# Refining a nanobody, mutation by mutation

The target is a carboxypeptidase regulatory-like domain-containing protein from Pseudomonadota.

Target sequence, possibly a single domain: MLVAAGLLSVASGMQQATTAQGQKYVSGGVSDDERIEMQAQRDRYSLWVLTAASKSGAYLSNVQVVITDAQKKAVFDAPLDGPWLFVDLPLGRYTVQATYQGETQTRVTTIHPGDHHQAIFYFDTGDTTSVSLDTAPR

Starting nanobody, numbered sequentially like the target: EVQLVESGGRLVRTGGSLRLSCAASGSTSDVIDMGWFRQAPGKEREVVALINTGDGYTWHADFVKGRFTISRDNAKNTVYLQMNSLKPEDTAVYYCAARPFLSRPYYWGQGTQVTVSS

Predicted complex (target, then binder):
């Protein structure tokens, strides 16, 4: 008999884990359910990394993210299955590198007390046309 | 939910400057980024500039780099587009947009018309 709780924690594609240095993180956001769950816990994480297409705004997957500390030691290094990575970094300065289809973008962020730090990376996905616009319900 | 109201669009001469404003209200604490899009007659709407509401990182389309600058006043939940060196091809309806965490599509304002005369 499978343990249902263990299957539920993995079945969404959302990954919750700890880095080798003890930092908690969650990655995912492929489905609406994953985004709801991640948003509900986002305040537990000091840095929110998001990836999206520059023209359409569509969330991306398969972006490789590397986060290094001030001593250039990697504290996160993995491809993201979905568009979101929330990681609980100690106070300090970090370099976040995001790579998508061979393009690497770098962002330096400093984690301060009491703040949530949000970084969104925009990639040109080869979309050369303007987005058809929807009016969202209010 | 988020409501967006643009203002500042008007007729200006080629080479002129204009500043657009977008006031956001409602559930603005859940907004990931905001930005400006534009739609010229007979064309699809295209992204002009985006700004992250967290760290203030900005992105500008290549066709406006060096001429347009997006900025944000967090205290007023207001996003601006400073438009310099305007050209006739900048003539369009300019839309403010906001992306919340839970929604895939942006929320949109109703638009403000910018017309650049020769």
């Amino acid at each position: 008999m499978l343990v249902a709780a263990g299957l539920l924690s993995v079945a969404s594609g959302m990954q919750q884990a700890t880095t080798a240095q003890g930092q908690k993180y969650v990655s995912g956001g492929v489905s609406d359910d994953e985004r709801i769950e991640m948003q509900a816990q986002r305040d537990r994480y000091s840095l929110w990394v998001l990836t999206a297409a520059s023209k359409s705004g569509a969330y991306l997957s398969n972006v490789q993210v590397v986060i290094t500390d001030a001593q250039k030691k990697a504290v996160f290094d993995a491809p993201l299955d979905g568009p979101w990575l929330f990681v609980d970094l100690p106070l300090g300065r970090y370099t976040v590198q995001a790579t998508y289809q061979g393009e690497t973008q770098t962002r330096v962020t400093t984690i301060h007390p009491g703040d949530h730090h949000q970084a969104i990376f925009y990639f040109d996905t080869g979309d050369t046309t303007s987005v058809s616009l929807d009016t969202a319900p209010r | 939910e988020v409501q967006l109201v643009e203002s500042g669009g008007r007729l200006v001469r080629t080479g002129g400057s204009l500043r657009l404003s977008c006031a956001a209200s409602g559930s603005t604490s859940d907004v990931i980024d905001m930005g400006w899009f534009r739609q010229a007659p007979g064309k699809e709407r295209e992204v002009v500039a985006l700004i992250n509401t967290g760290d203030g990182y900005t992105w500008h389309a290549d066709f406006v780099k060096g001429r347009f600058t997006i900025s944000r006043d967090n205290a007023k939940n207001t996003v601006y587009l400073q438009m310099n060196s305007l050209k006739p091809e900048d003539t369009a309806v300019y839309y403010c947009a906001a992306r919340p965490f839970l929604s895939r599509p942006y929320y949109w304002g109703q638009g403000t018309q910018v017309t650049v005369s020769s």

All structures here are computed rather than measured, so every effect on binding is a prediction.

## Step 1: Thr53His/Arg104Gly

With Thr53His/Arg104Gly, predicted binding is essentially unchanged from the starting nanobody, our initial reference. Position 53 in CDR2 only grazes target Gln118, whether it holds threonine or histidine, and neither residue at CDR3 position 104 makes a lasting contact. Such peripheral placement probably explains the tolerance. Neither mutation is kept.

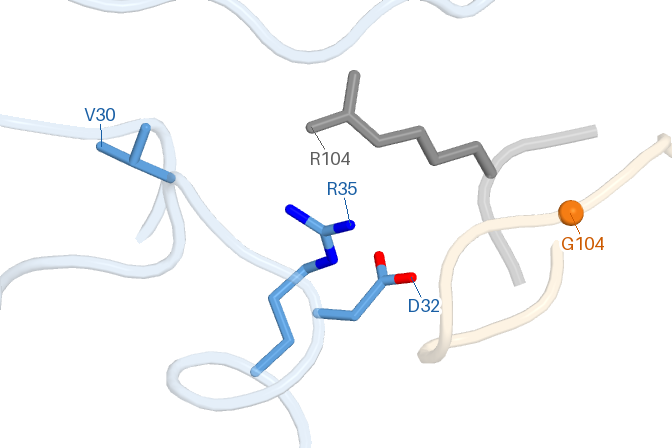
Arg104Gly, with the old side chain in gray, the new residue in orange, and target Val30, Asp32 and Arg35 in blue. Dashes in these pictures mark polar contacts in a single prediction; the discussion ignores those that don't recur across predictions.

## Step 2: Asp30Lys/Gly54Asn

Asp30Lys/Gly54Asn is predicted to weaken binding. In the reference, CDR1 Asp30 forms a salt bridge with target Arg42, while CDR2 Gly54 brushes target Gln118. The variant cannot be placed reliably on the target. Putting lysine near a positive arginine may cause repulsion, but the paired mutations cannot be judged separately. Both are dropped.

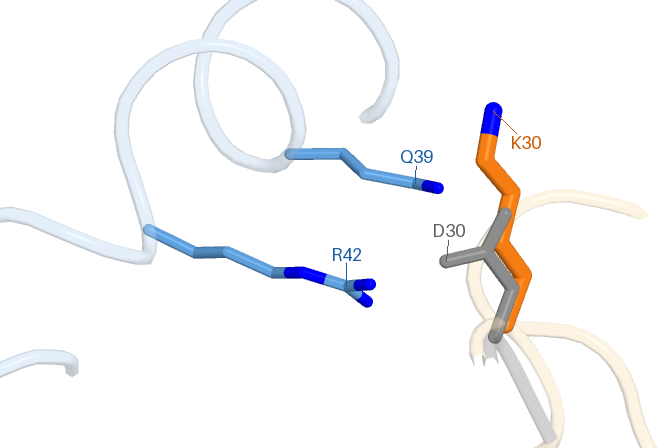
Asp30Lys overlaid on the reference pose, with target Gln39 and Arg42.

## Step 3: Asp55Tyr/Tyr106His

Asp55Tyr/Tyr106His lowers predicted affinity, leaving no dependable binding geometry. CDR2 gives up the carboxylate that pairs with target Arg107, and CDR3 gets a smaller ring where tyrosine skims target Ser56, Gly57 and Asp134. Either change could be responsible, and the reference stands.

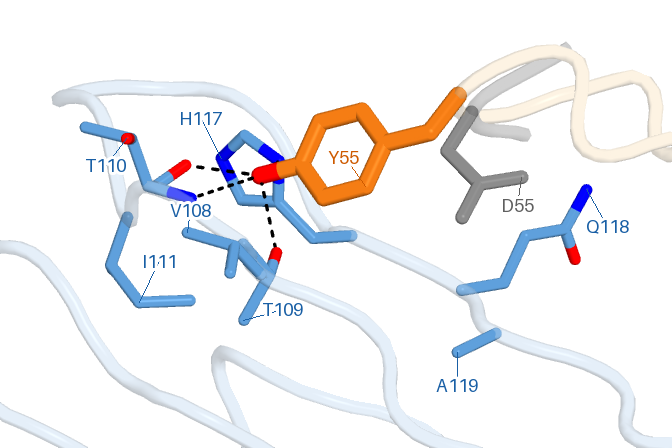
Asp55Tyr with target residues including Thr109, His117 and Gln118.

## Step 4: Tyr57Phe/Arg99Leu

After Tyr57Phe/Arg99Leu, the modelled interface deteriorates and its arrangement becomes uncertain. In the reference, CDR2 Tyr57 rests against target Arg107, and CDR3 Arg99 hydrogen-bonds to the backbone of target Gly57. Phenylalanine keeps the ring without its hydroxyl, and leucine's side chain cannot donate a hydrogen bond, so lost polar groups may matter. The pair is discarded.

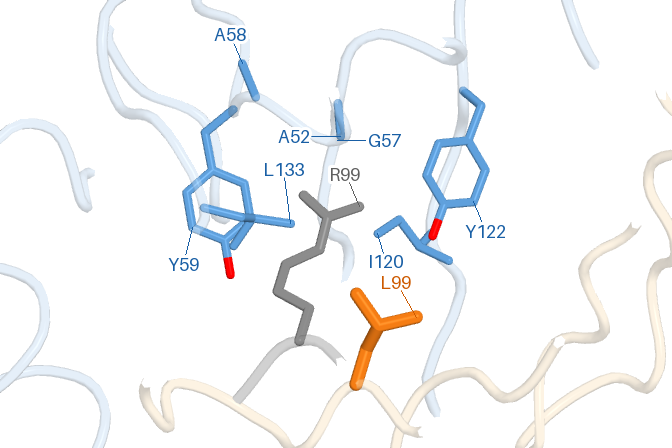
Arg99Leu with target residues including Gly57, Tyr59 and Tyr122.

## Step 5: Val31Ala

Val31Ala reduces predicted binding and is not kept. CDR1 Val31 has no persistent target partner, yet the alanine variant finds no convincing placement. The contacts do not explain this, although valine might support the loop between binder Asp30 and Ile32, which both touch the target.

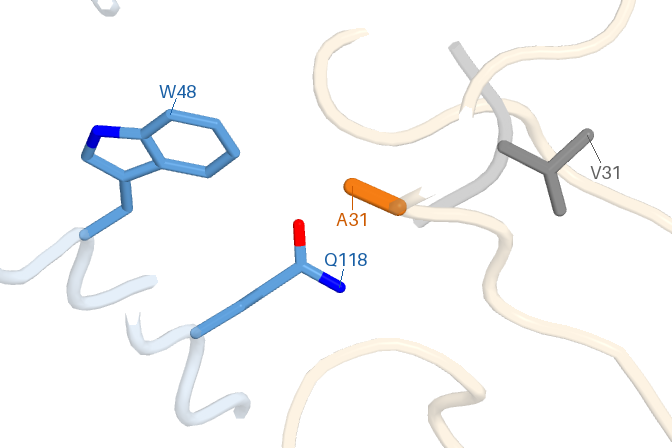
Val31Ala overlaid on the reference pose, with target Trp48 and Gln118.

## Step 6: Arg99Ala

With Arg99Ala alone, predicted affinity is lower, and the complex is poorly defined. Alanine has neither the reach nor the donor groups that let arginine bond to the backbone of target Gly57. This single mutation suggests that the CDR3 arginine matters in its own right, and the reference retains it.

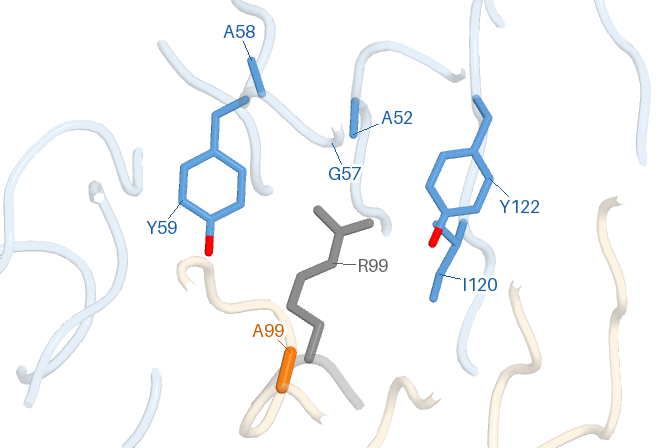
Arg99Ala with target residues including Ala52, Gly57 and Tyr59.

## Step 7: Tyr57Val

Tyr57Val is predicted to weaken binding and is set aside. The CDR2 tyrosine offers a broad aromatic surface to target Arg107, a common way to accommodate arginine. Short, branched valine probably cannot replace that surface, though the variant's position is too uncertain to assign new contacts.

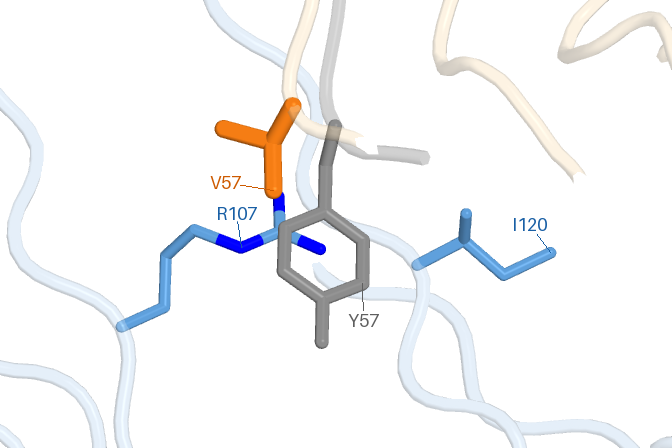
Tyr57Val with target Arg107 and Ile120.

## Step 8: Pro105Gly

Pro105Gly improves predicted binding. Neither residue at this CDR3 position holds a contact with the target, and the gains appear elsewhere. Binder Asp30 adds a hydrogen bond to target Gln39, while binder Ile32 and Leu102 settle against target Gln118 and Arg35, respectively. Proline restricts the backbone, so flexible glycine may let the loop seat better. This variant becomes the reference.

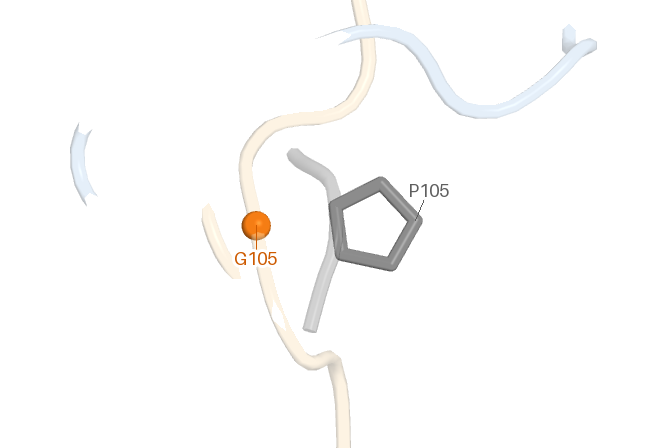
Pro105Gly, with no target residue near enough to draw.

## Step 9: Tyr106Val

With Tyr106Val, predicted affinity is much lower, and no trustworthy binding orientation emerges. In the current reference, CDR3 Tyr106 lies against target Gly57. Glycine leaves its backbone accessible to a flat ring, and valine is probably too short to cover it. The tyrosine stays.

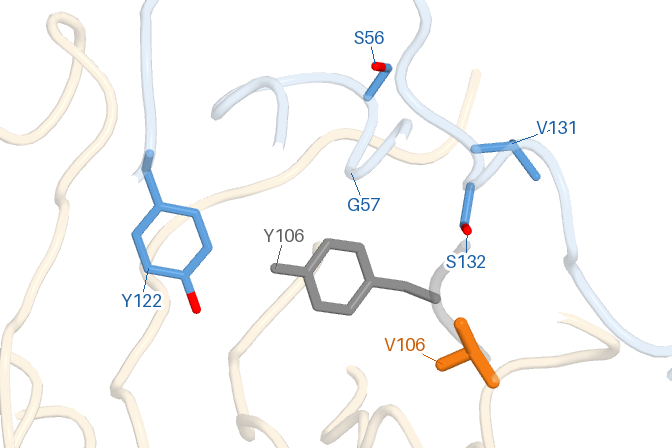
Tyr106Val with target residues including Ser56, Gly57 and Ser132.

## Step 10: Phe101Trp/Leu102Ile

Phe101Trp/Leu102Ile is predicted to strengthen binding. CDR3 Phe101 sits among target Gln39, Arg42, Trp84 and Phe86. Tryptophan keeps these partners and adds target Trp48 and Leu50, although the backbone hydrogen bond to target Tyr59 disappears. Binder Ile102 touches only target Gln39, where leucine also reaches Arg35 and Ile36.

The nanobody shifts, separating its Asp30 from target Gln39, losing Ile32's packing against target Tyr59 and Gln118, and bringing its Asp62 near the similarly charged target Asp124. Fuller coverage of the aromatic patch may outweigh these costs, but tryptophan's contribution is not isolated. Both mutations enter the reference.

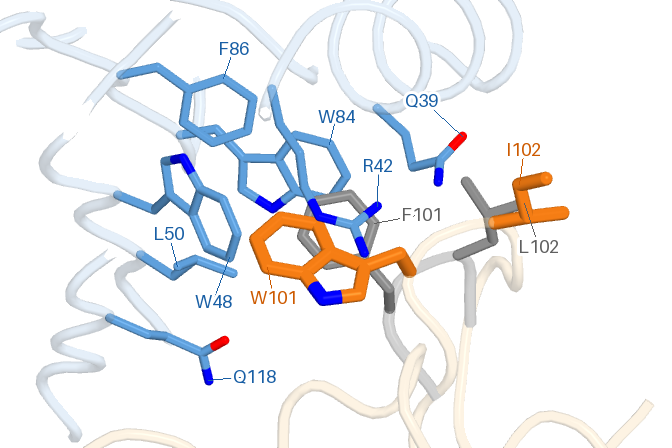
Phe101Trp/Leu102Ile with target residues including Gln39, Trp48, Trp84 and Phe86.

## Step 11: Ser103Thr

Ser103Thr leaves predicted binding about the same. The CDR3 serine grazes target Arg35, whereas threonine has no steady partner. Binder Ile102 gains a backbone hydrogen bond to target Arg35 and contact with Ile36, and binder Asp62 moves clear of target Asp124. However, binder Asp30 and Arg104 lose their salt bridges to target Arg42 and Asp32. Gains and losses seem to cancel, and the reference stands.

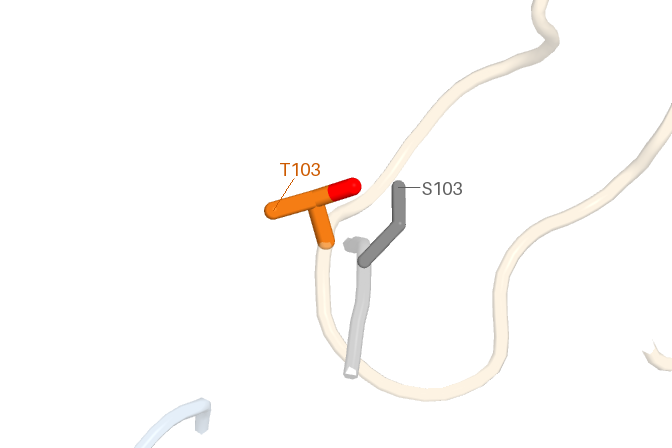
Ser103Thr, with no target residue within drawing range.

## Step 12: Arg99Phe/Arg104Lys

With Arg99Phe/Arg104Lys, the modelled interface deteriorates sharply and has no reliable geometry. Phenylalanine cannot reproduce the arginine's hydrogen bond to target Gly57. Binder Arg104 pairs with target Asp32 near target Arg35, and lysine preserves that charge in a different shape. Step 6 makes position 99 the likelier cause, without clearing the lysine. Neither mutation is retained.

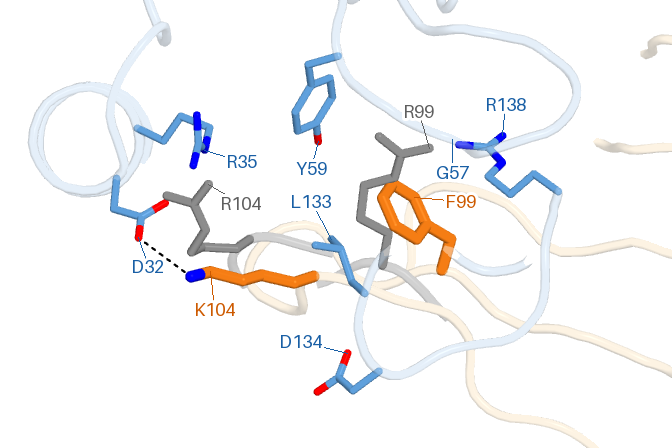
Arg99Phe/Arg104Lys with target residues including Asp32, Arg35, Gly57 and Tyr59.

## Step 13: Ile32His

Ile32His reduces predicted binding and is dropped. In CDR1, histidine preserves the contact with target Leu50 and the backbone hydrogen bond to Gln118, and adds packing and a hydrogen bond with target Tyr59. Elsewhere, binder Ile102 meets target Ile36, while binder Asp30 loses its salt bridge. That bridge also breaks in step 11 without a net penalty, so the contacts are an incomplete explanation. Burying a polar ring beside leucine may carry its own cost.

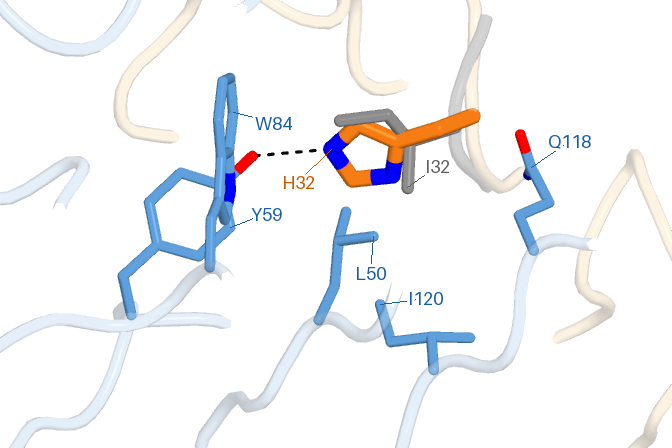
Ile32His with target residues including Leu50, Tyr59 and Gln118.

## Step 14: Ile32Leu/Asn52Ile

Ile32Leu/Asn52Ile is predicted to weaken binding greatly, and the nanobody's placement becomes doubtful. Leucine changes the branching of the side chain facing target Leu50. In CDR2, Asn52 hydrogen-bonds to target Gln118 and touches Ile120, and isoleucine removes its polar amide. Altered shape, lost bonding or both may be responsible. The reference stands.

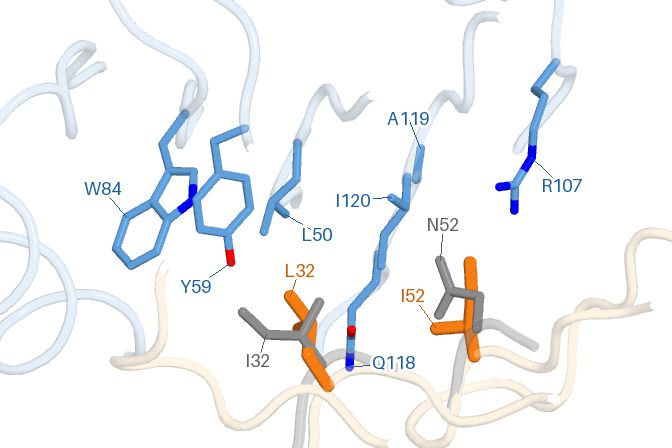
Ile32Leu/Asn52Ile with target residues including Leu50, Gln118 and Ile120.

## Step 15: Gly54Gln

With Gly54Gln, predicted affinity is much higher. The CDR2 glycine scarcely reaches target Gln118, whereas glutamine hydrogen-bonds to the backbones of target His116 and Gln118 and lies against His117 and Gln118. Its long, amide-tipped side chain appears well suited to the available backbone groups where this strand begins.

Binder Ile32 and Asp33 also gain contact with target Ile120, as does binder Glu1 with target Arg138, although binder Asp55 loses its salt bridge to target Arg107. This variant becomes the reference.

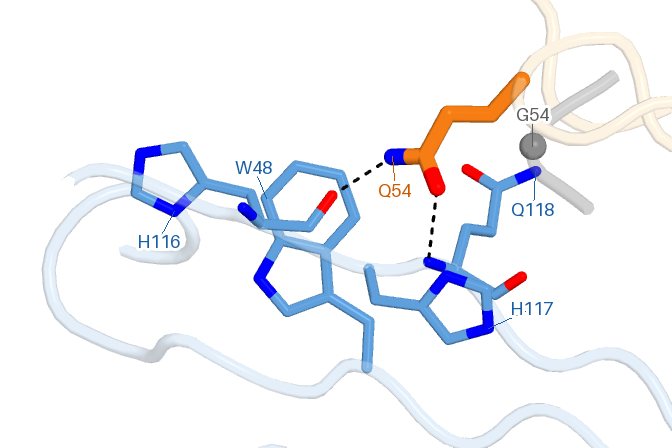
Gly54Gln with target Trp48, His116, His117 and Gln118.

## Step 16: Ile32Val/Tyr107Met

Ile32Val/Tyr107Met greatly reduces predicted binding. Valine keeps the contacts with target Leu50 and Gln118 but falls short of Ile120. CDR3 Tyr107 lies along target Ala136, Pro137 and Arg138, none of which methionine holds. Binder Glu1 and Asp33 lose their new packing, and binder Tyr57 loses a hydrogen bond to target Arg107. Either mutation could loosen the fit, and neither is kept.

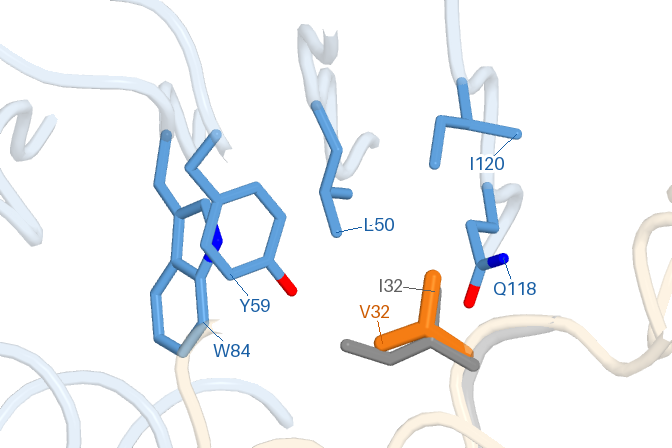
Ile32Val with target residues including Leu50, Gln118 and Ile120.

## Step 17: Arg99Asn

Arg99Asn gives much lower predicted affinity and no well-defined complex, so the reference stands. Asparagine can donate hydrogen bonds, but it is short and neutral. Together with the alanine, leucine and phenylalanine variants, this suggests that bonding to target Gly57 while resting on Tyr59 takes arginine's combination of reach and a charged donor group.

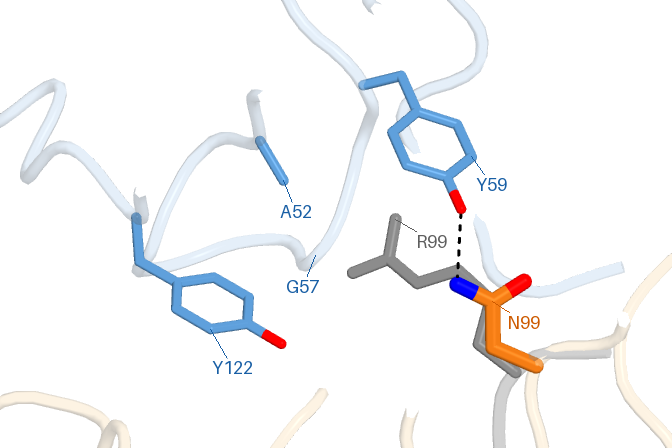
Arg99Asn with target Ala52, Gly57, Tyr59 and Tyr122.

## What this target wants from a binder

The best design carries Gly54Gln/Phe101Trp/Leu102Ile/Pro105Gly. Its predicted binding is much improved over the start, and its interface is confidently modelled.

Final sequence: EVQLVESGGRLVRTGGSLRLSCAASGSTSDVIDMGWFRQAPGKEREVVALINTQDGYTWHADFVKGRFTISRDNAKNTVYLQMNSLKPEDTAVYYCAARPWISRGYYWGQGTQVTVSS

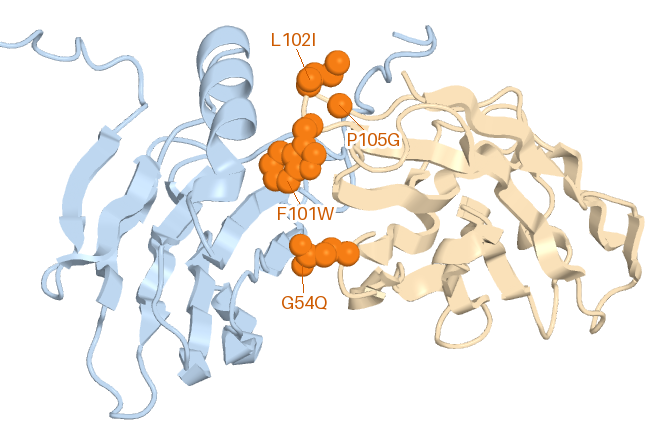
The final complex, with the target in pale blue, the binder in pale orange and side chains that differ from the start as orange spheres.

The predictions favor long polar side chains that reach the target's backbone: binder Gln54 for target His116 and Gln118, and binder Arg99 for target Gly57. They also favor broad rings. Binder Trp101, introduced alongside Ile102, covers the patch around target Trp48, Trp84 and Phe86, while binder Tyr57, Tyr106 and Tyr107 meet target Arg107, Gly57 and Ala136 to Arg138, respectively. Hydrophobic binder Ile32 suits target Leu50 and Ile120, and glycine at binder position 105 seems to help indirectly.

The predictions argue against replacing binder Arg99, shrinking Tyr57 or Tyr106 to valine, placing histidine at position 32, or trimming Val31 despite its lack of steady contacts. Reversing the charge of binder Asp30 or making Asn52 hydrophobic also looks risky, though that evidence comes only from paired mutations.